# A helical minibinder against a VRR-NUC domain-containing protein

## The starting design

The starting design is an 83-residue helical minibinder set against a VRR-NUC domain-containing protein from Micrococcaceae.

Target: MNSGRQFVSASDARQSQAAQWTEAQFQSLVIDLARRLGWRCYHTHDSRRSVPGFPDLVLVHADHGLMFRELKRANGGRVTPQQHEWLDALTNAGQNAAIWKPQHYLDGTILKELTGKKA

Starting binder: QEERERRNAEATGFIWQLLAIFAGKISNPVKVALKAFRVVEKIERGELSDSFYERIQKLYEASLENGDEEIRDEFIELLEEAA

Co-folded model of the target and the binder:
């Protein structure tokens, strides 16, 4: 009990910082981490607007597989119906498709998924 | 320069969308995805012919109408040729 009280303010500060990240800042952090872990990454914002809702990231690692990820800000980052349709279609096709948010970066979920561990 | 960048971005987008459409119908999607990354690198370096850009666009357009196995196989073959 007593030792946990001194760590609460630092955790709150990190959550407040991550809540302020722009989507671009979050994307950069994720891409940097994935590349350090040996993944090839492509950010799809350069794909033009011909396919609304397509996931933001395509990631591949020879040993860990292929992933599609939609990246959303901590607050106000709602997933559009088109984004849900793409994520559902990919999942129904047996692909690893999901949403990542800044809290997933902070709590180690993204790291676990990139290293082949369960979130 | 600006037109070349636009054409490259479009072709790259077609590659990823075709991969996503066909990923569940490809026996080794990781291997195909790795080839796609190599092709995207070649696009960025300007190493692909005008024929490649025409073929990938036609495959993408065909996939919007019908995502059949013939289009999938031609997509994989095009990546193999270009990689």
């Amino acid at each position: 009990m007593n030792s946990g009280r001194q760590f609460v303010s630092a955790s709150d500060a990190r959550q407040s910082q991550a809540a302020q990240w722009t989507e671009a800042q979050f994307q950069s952090l994720v891409i940097d981490l994935a590349r350090r872990l040996g993944w090839r990454c492509y950010h799809t914002h350069d794909s033009r607007r011909s396919v609304p809702g397509f996931p933001d990231l395509v990631l591949v690692h020879a040993d860990h597989g292929l992933m599609f990820r939609e990246l959303k800000r901590a607050n106000g980052g709602r997933v559009t119906p088109q984004q849900h349709e793409w994520l559902d279609a990919l999942t129904n096709a047996g692909q690893n498709a999901a949403i990542w948010k800044p809290q997933h970066y902070l709590d180690g979920t993204i790291l676990k998924e990139l290293t082949g561990k369960k979130a | 320069q600006e037109e070349r960048e636009r054409r490259n971005a479009e072709a790259t987008g077609f590659i990823w969308q075709l991969l996503a459409i066909f990923a569940g119908k490809i026996s080794n999607p990781v291997k195909v995805a790795l080839k796609a990354f190599r092709v995207v690198e070649k696009i960025e370096r300007g190493e692909l012919s005008d024929s490649f850009y025409e073929r990938i666009q036609k495959l993408y357009e065909a996939s919007l109408e019908n995502g059949d196995e013939e289009i999938r196989d031609e997509f994989i073959e095009l990546l193999e040729e270009a990689a």

Binder helix 1 runs along the target loop carrying D46, V51 and F54, while helix 2 lies across target strand residues including R40, Y42, V58 and V60. All structures and effects here are predictions from a structural model, plausible but untested. Each variant is built on the baseline, the best design so far, and its edits are kept only if it takes over that role.

## Helix 1 and the target loop

The first variant is Q17→M + P29→W. Binder Q17 rests against target V51 and F54, and P29 grazes target L66. Predicted binding is much weaker. The model finds no reliable placement, leaving the responsible edit unclear.

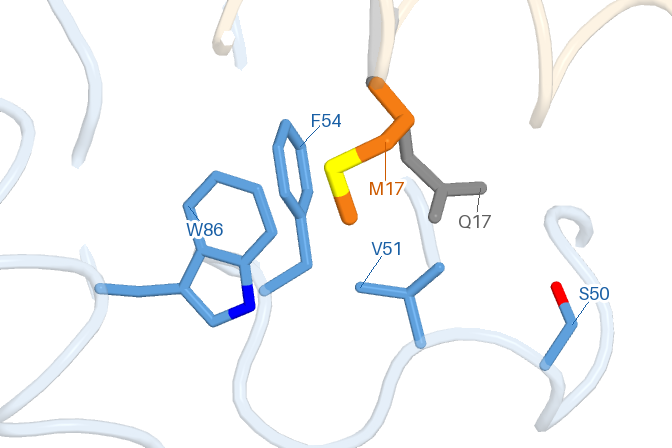
Q17→M overlaid on the baseline pose near target V51 and F54, with the old side chain gray, the new one orange and target residues blue. The close-ups each come from a single predicted structure, whose polar contacts are dashed; the text goes by what most predictions agree on, which may be fewer bonds.

A9→K replaces an alanine touching target D46. The predicted effect is negative, and the pose becomes uncertain. Although D46 is acidic, lysine may be too long here or be repelled by target R48.

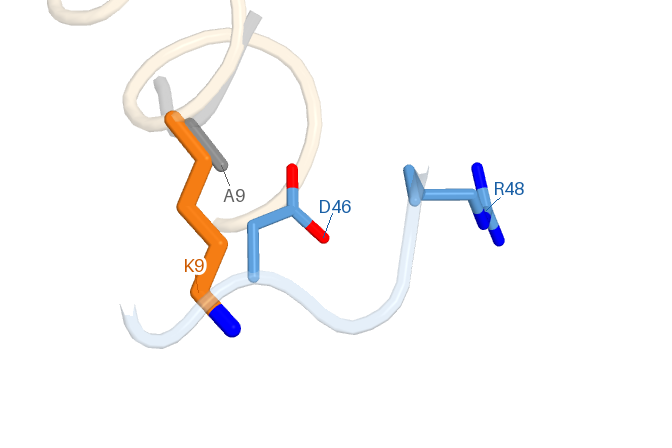
A9→K near target D46 and R48.

T12→P + Q17→Y changes the residues facing target Y42 and target V51 and F54, respectively. The pair is predicted to be helpful and enters the baseline. P12 keeps the Y42 contact, while Y17 trades F54 for W86. Either edit could supply the gain.

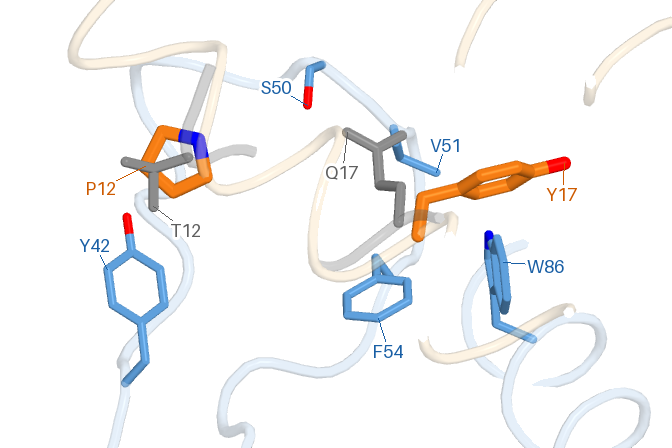
T12→P + Q17→Y with target Y42, V51, F54 and W86.

## Helices 1 and 2 over the hydrophobic face

Next comes E10→Y + A20→G + F37→S + Y60→H. Binder E10 skims target S50, A20 meets target F54 and F68, F37 spans target R40, C41, Y42, V58 and V60, and Y60 contacts target S50 and V51. The set is predicted to destabilize the complex severely. No dependable pose emerges; losing the broad F37 ring is a plausible cause, though not an isolated one.

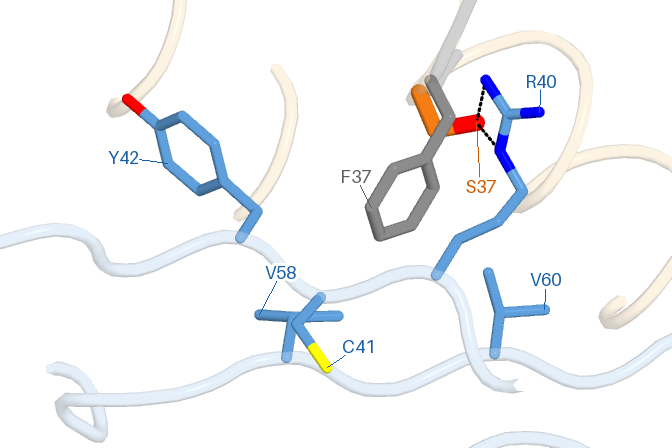
F37→S against target R40, Y42, V58 and V60.

In R6→W + A20→L + V30→Q, R6 has no lasting partner, A20 faces target F54 and F68, and V30 touches target A62 and G65. The predicted effect is strongly negative. With the pose unresolved, crowding by leucine and burial of polar glutamine are both possible reasons.

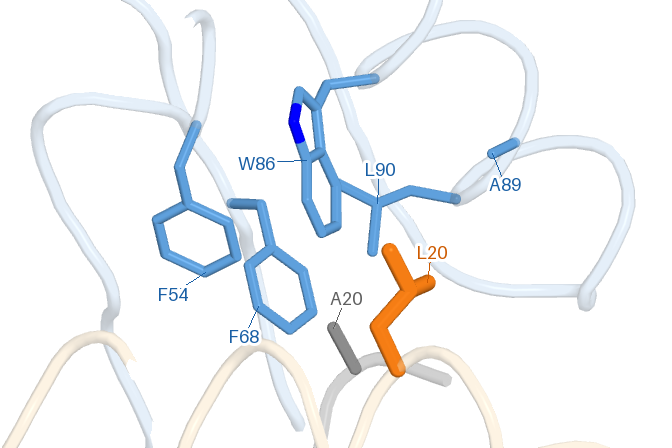
A20→L among target F54, F68, W86 and L90.

P12→V + L19→M alters contacts with target Y42 and L66, respectively. Predicted binding is far weaker. The binder has no clear placement, and the contacts do not explain why such modest edits cost so much.

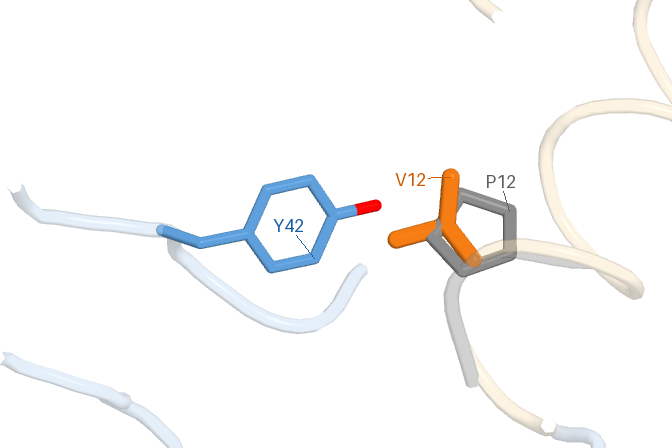
P12→V overlaid on the baseline pose beside target Y42.

A20→M + A33→I + F37→V enlarges the alanines facing target F54 and F68 and target V60, and shrinks the ring over target Y42 and V58. This is predicted to be very harmful. The pose is unreliable, perhaps because two sites are overfilled and the third is hollowed out.

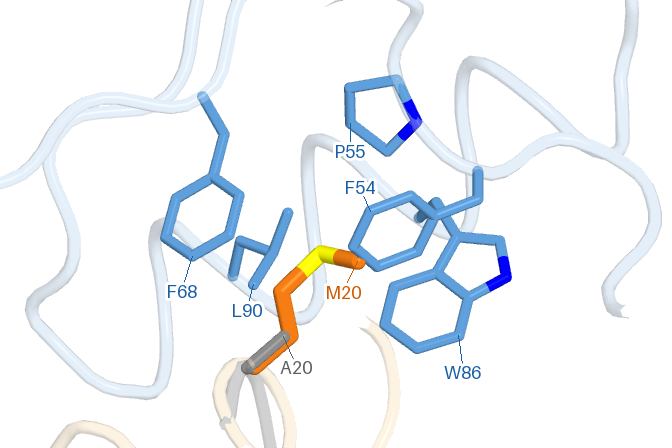
A20→M overlaid on the baseline pose near target F54, F68 and W86.

F14→M replaces a ring lying against target S50. Predicted binding is stronger, and M14 is kept. It makes no persistent target contact, so the gain is unexplained, although a flexible chain may suit this polar edge better.

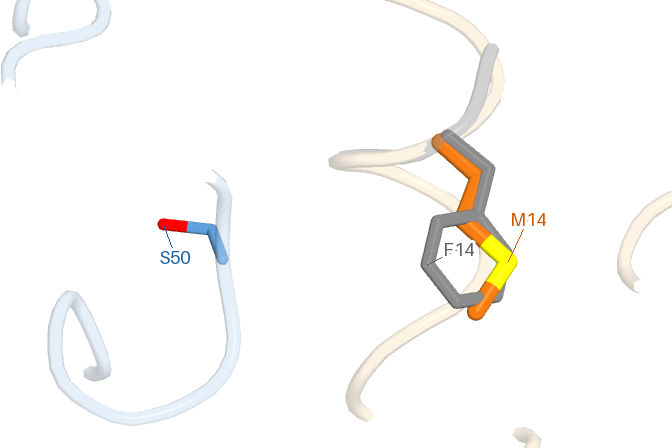
F14→M beside target S50.

The next variant is R6→L + P12→K + A33→L + L34→F. Binder R6 sits near the like charge of target R49, P12 touches target Y42, and A33 and L34 flank target V60. The combination is predicted to destabilize the complex greatly. No trustworthy pose remains, and added bulk around V60 may outweigh any relief of repulsion.

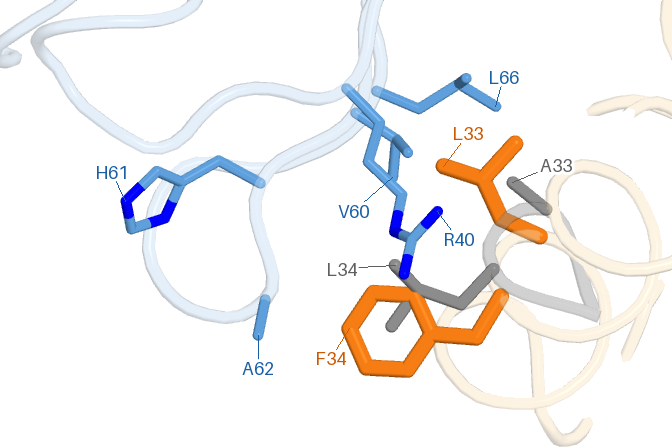
A33→L + L34→F overlaid on the baseline pose near target V60, A62 and L66.

A20→R + A33→I replaces one alanine facing target F54, F68 and W86 and another facing target V60 and L66. Its predicted effect is sharply negative. The placement is uncertain; a long charged chain probably fits poorly among aromatic rings, and isoleucine may add crowding.

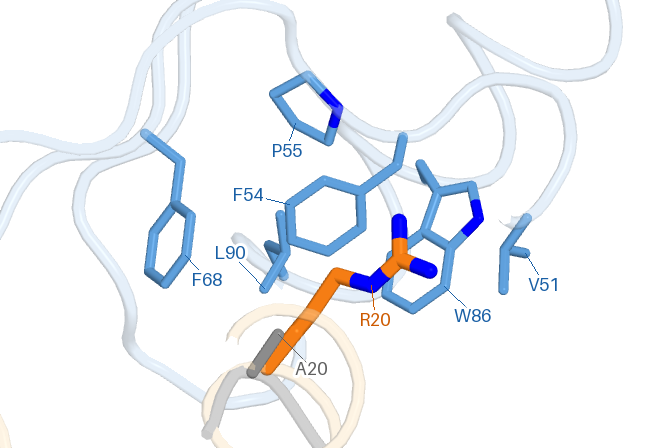
A20→R overlaid on the baseline pose among target F54, F68 and W86.

E10→D + P12→N + Y17→F + V30→P changes helix 1 contacts with target R49, Y42, V51 and W86, and the helix 2 contact with target A62 and G65. Predicted binding weakens greatly. The model cannot settle on a pose. Proline might distort helix 2, but the edits cannot be separated.

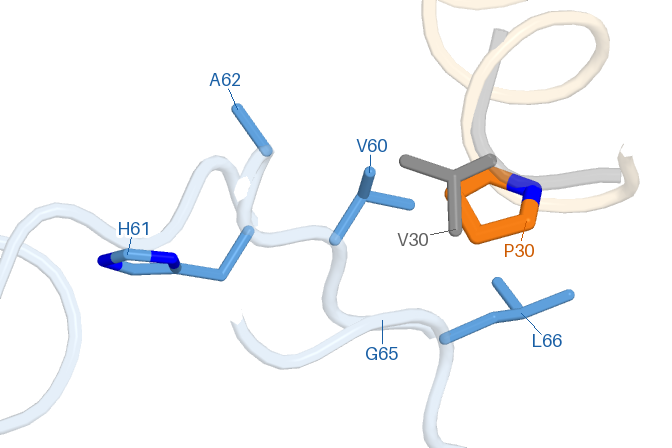
V30→P near target A62 and G65.

A20→L + L34→F enlarges residues touching the target's F54, F68 and W86 cluster and its V60 and A62 patch. The pair is predicted to be highly harmful. Again the pose is unresolved, consistent with limited room at one or both sites.

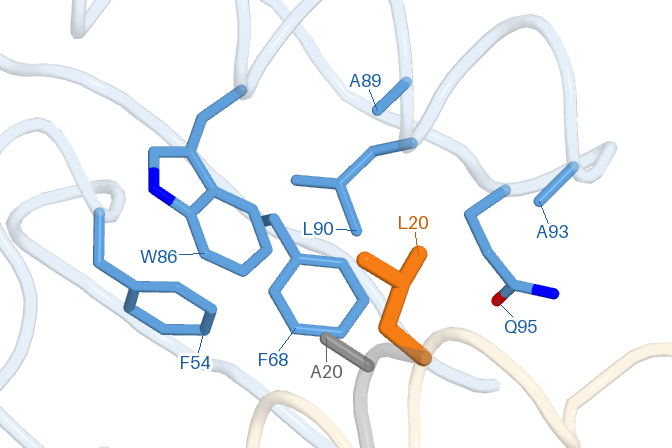
A20→L near target F54, F68, W86 and L90.

## Helix 1 from target Y42 to Q95

Y17→Q restores the starting residue in place of a ring touching target V51 and W86. The reversal is predicted to stabilize the complex and is retained. Q17 regains target F54 and hydrogen-bonds to the target R49 backbone, although binder I21 loses target W86. That bond may explain the gain, and the result suggests that P12 drove the earlier paired improvement.

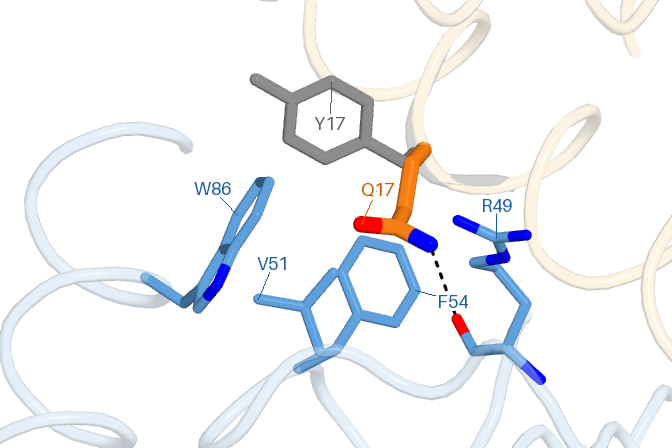
Y17→Q with target R49, V51, F54 and W86.

In A11→G + W16→M + S27→K + E69→A, only W16 has steady partners: target Y42, F54 and V58. The predicted effect is positive, and all four edits carry forward. M16 keeps those partners while the other three make no lasting contact, and binder L19, A23 and V40 each lose an interaction. Methionine may fit more easily, but no edit can be credited alone.

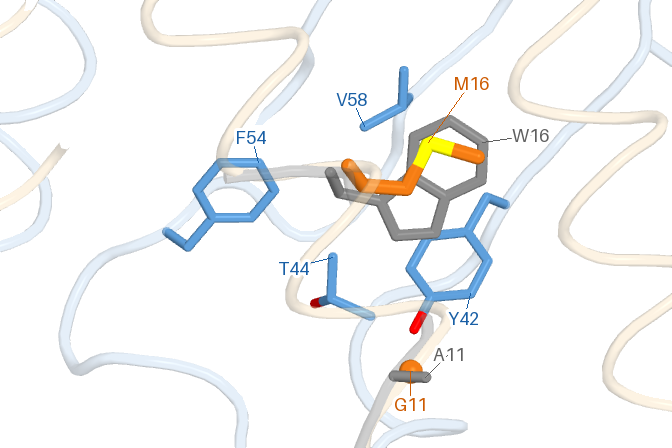
W16→M + A11→G with target Y42, F54 and V58.

Q17→F + E41→I replaces the glutamine against target V51 and F54 and the glutamate salt-bridged to target R40. The pair is predicted to be harmless but no better, so the baseline stands. F17 touches target V51 and W86, binder I21 regains W86, and I41 has no steady partner. New packing may offset the lost salt bridge.

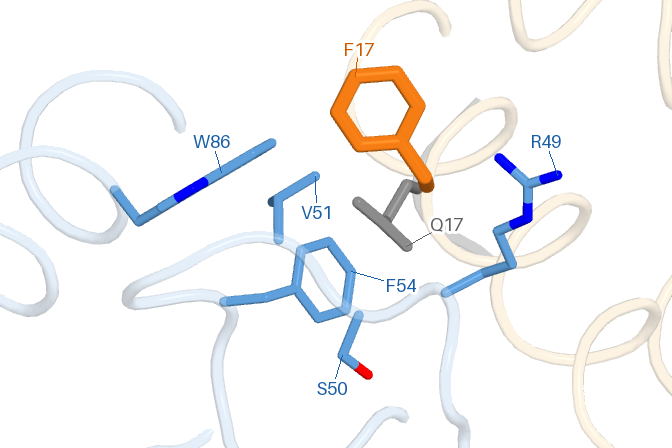
Q17→F near target V51, F54 and W86.

G13→D adds a side chain where glycine only brushes target Y42 and S47. Predicted binding is essentially unchanged, and the edit is not kept. D13 hydrogen-bonds to target Y42, but binder A9 loses a backbone bond to target R48, possibly cancelling the benefit.

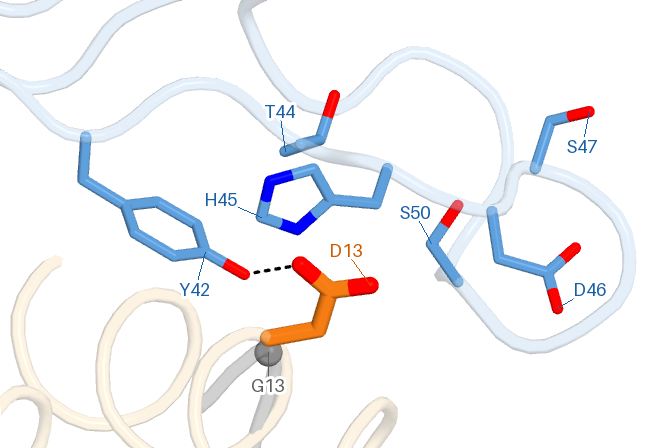
G13→D beside target Y42 and S47.

P12→A + G13→D + A20→G combines that edit with smaller residues facing target Y42 and target F54 and F68. The set is predicted to be helpful and becomes the baseline. A12 retains Y42, and G20 only grazes target F68 and L90. D13 now hydrogen-bonds to target Y42, S47 and the backbone of H45, D46 and S47. Since aspartate alone gives no gain, the smaller residues may let helix 1 shift so that it engages the loop.

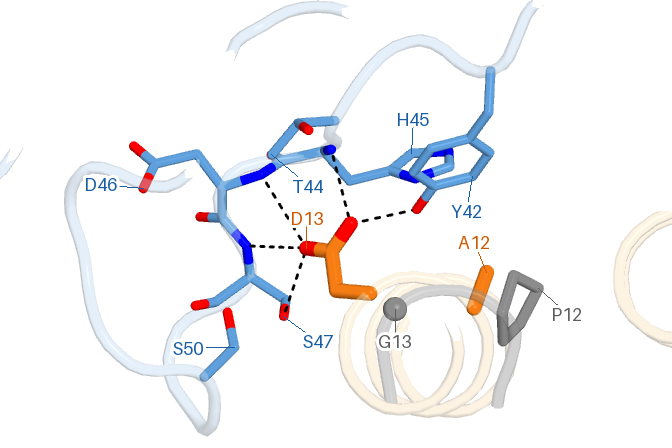
P12→A + G13→D with target Y42, H45, D46 and S47.

A9→E + A12→P + K58→R changes residues touching target H45 and Y42, plus a lysine with no steady partner. The predicted effect is neutral, leaving the baseline in place. E9 and P12 keep the same contacts, and R58 makes none. Alanine therefore seems dispensable at position 12.

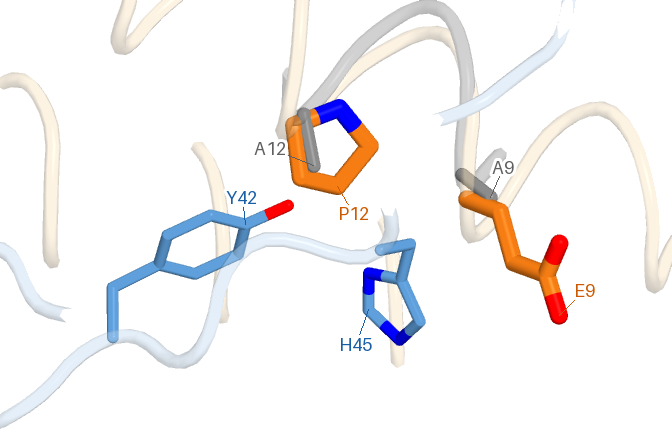
A9→E + A12→P near target H45 and Y42.

G24→Y places a ring on a binder loop that skims target A93 and Q95. Predicted binding stays about the same, and the edit is dropped. Y24 lies against A93, but binder A23 loses target Q95 and M14 loses a contact it had acquired with target R49. Gains and losses may simply balance.

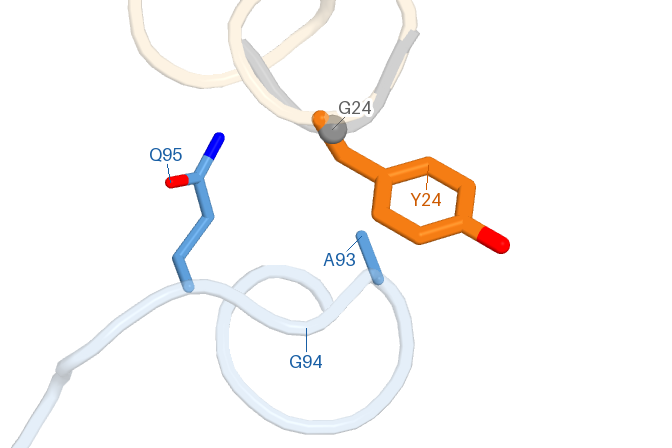
G24→Y beside target A93 and Q95.

## The resulting interface

The best design carries A11→G + T12→A + G13→D + F14→M + W16→M + A20→G + S27→K + E69→A. Its predicted binding is far stronger than that of the start, and its interface is modelled with confidence.

Final binder: QEERERRNAEGADMIMQLLGIFAGKIKNPVKVALKAFRVVEKIERGELSDSFYERIQKLYEASLENGDAEIRDEFIELLEEAA

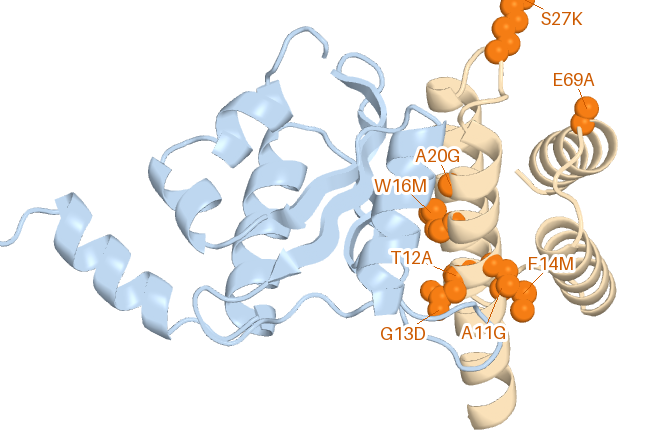
The final complex, with the target pale blue, the binder pale orange and side chains that differ from the start as orange spheres.

The predictions favor a hydrophobic center over the target strands: binder F37 across target R40, C41, Y42, V58 and V60, M16 against target Y42 and V58, and V30, A33 and L34 around target V60, A62, G65 and L66. Binder position 20 appears to need alanine or glycine, and position 12 alanine or proline.

Along the target loop, they favor polar partners: binder D13 bonding to target Y42 and H45 through S47, provided the helix can seat it, Q17 reaching the loop backbone, and E10 pairing with target R49. Methionine is preferred to phenylalanine at binder position 14, while the binder E41 bridge to target R40 seems replaceable.

The predictions argue against lysine at binder position 9, larger residues at 20, 33 or 34, and shrinking F37. Only the lysine is tested alone, so the other cautions rest on combined edits.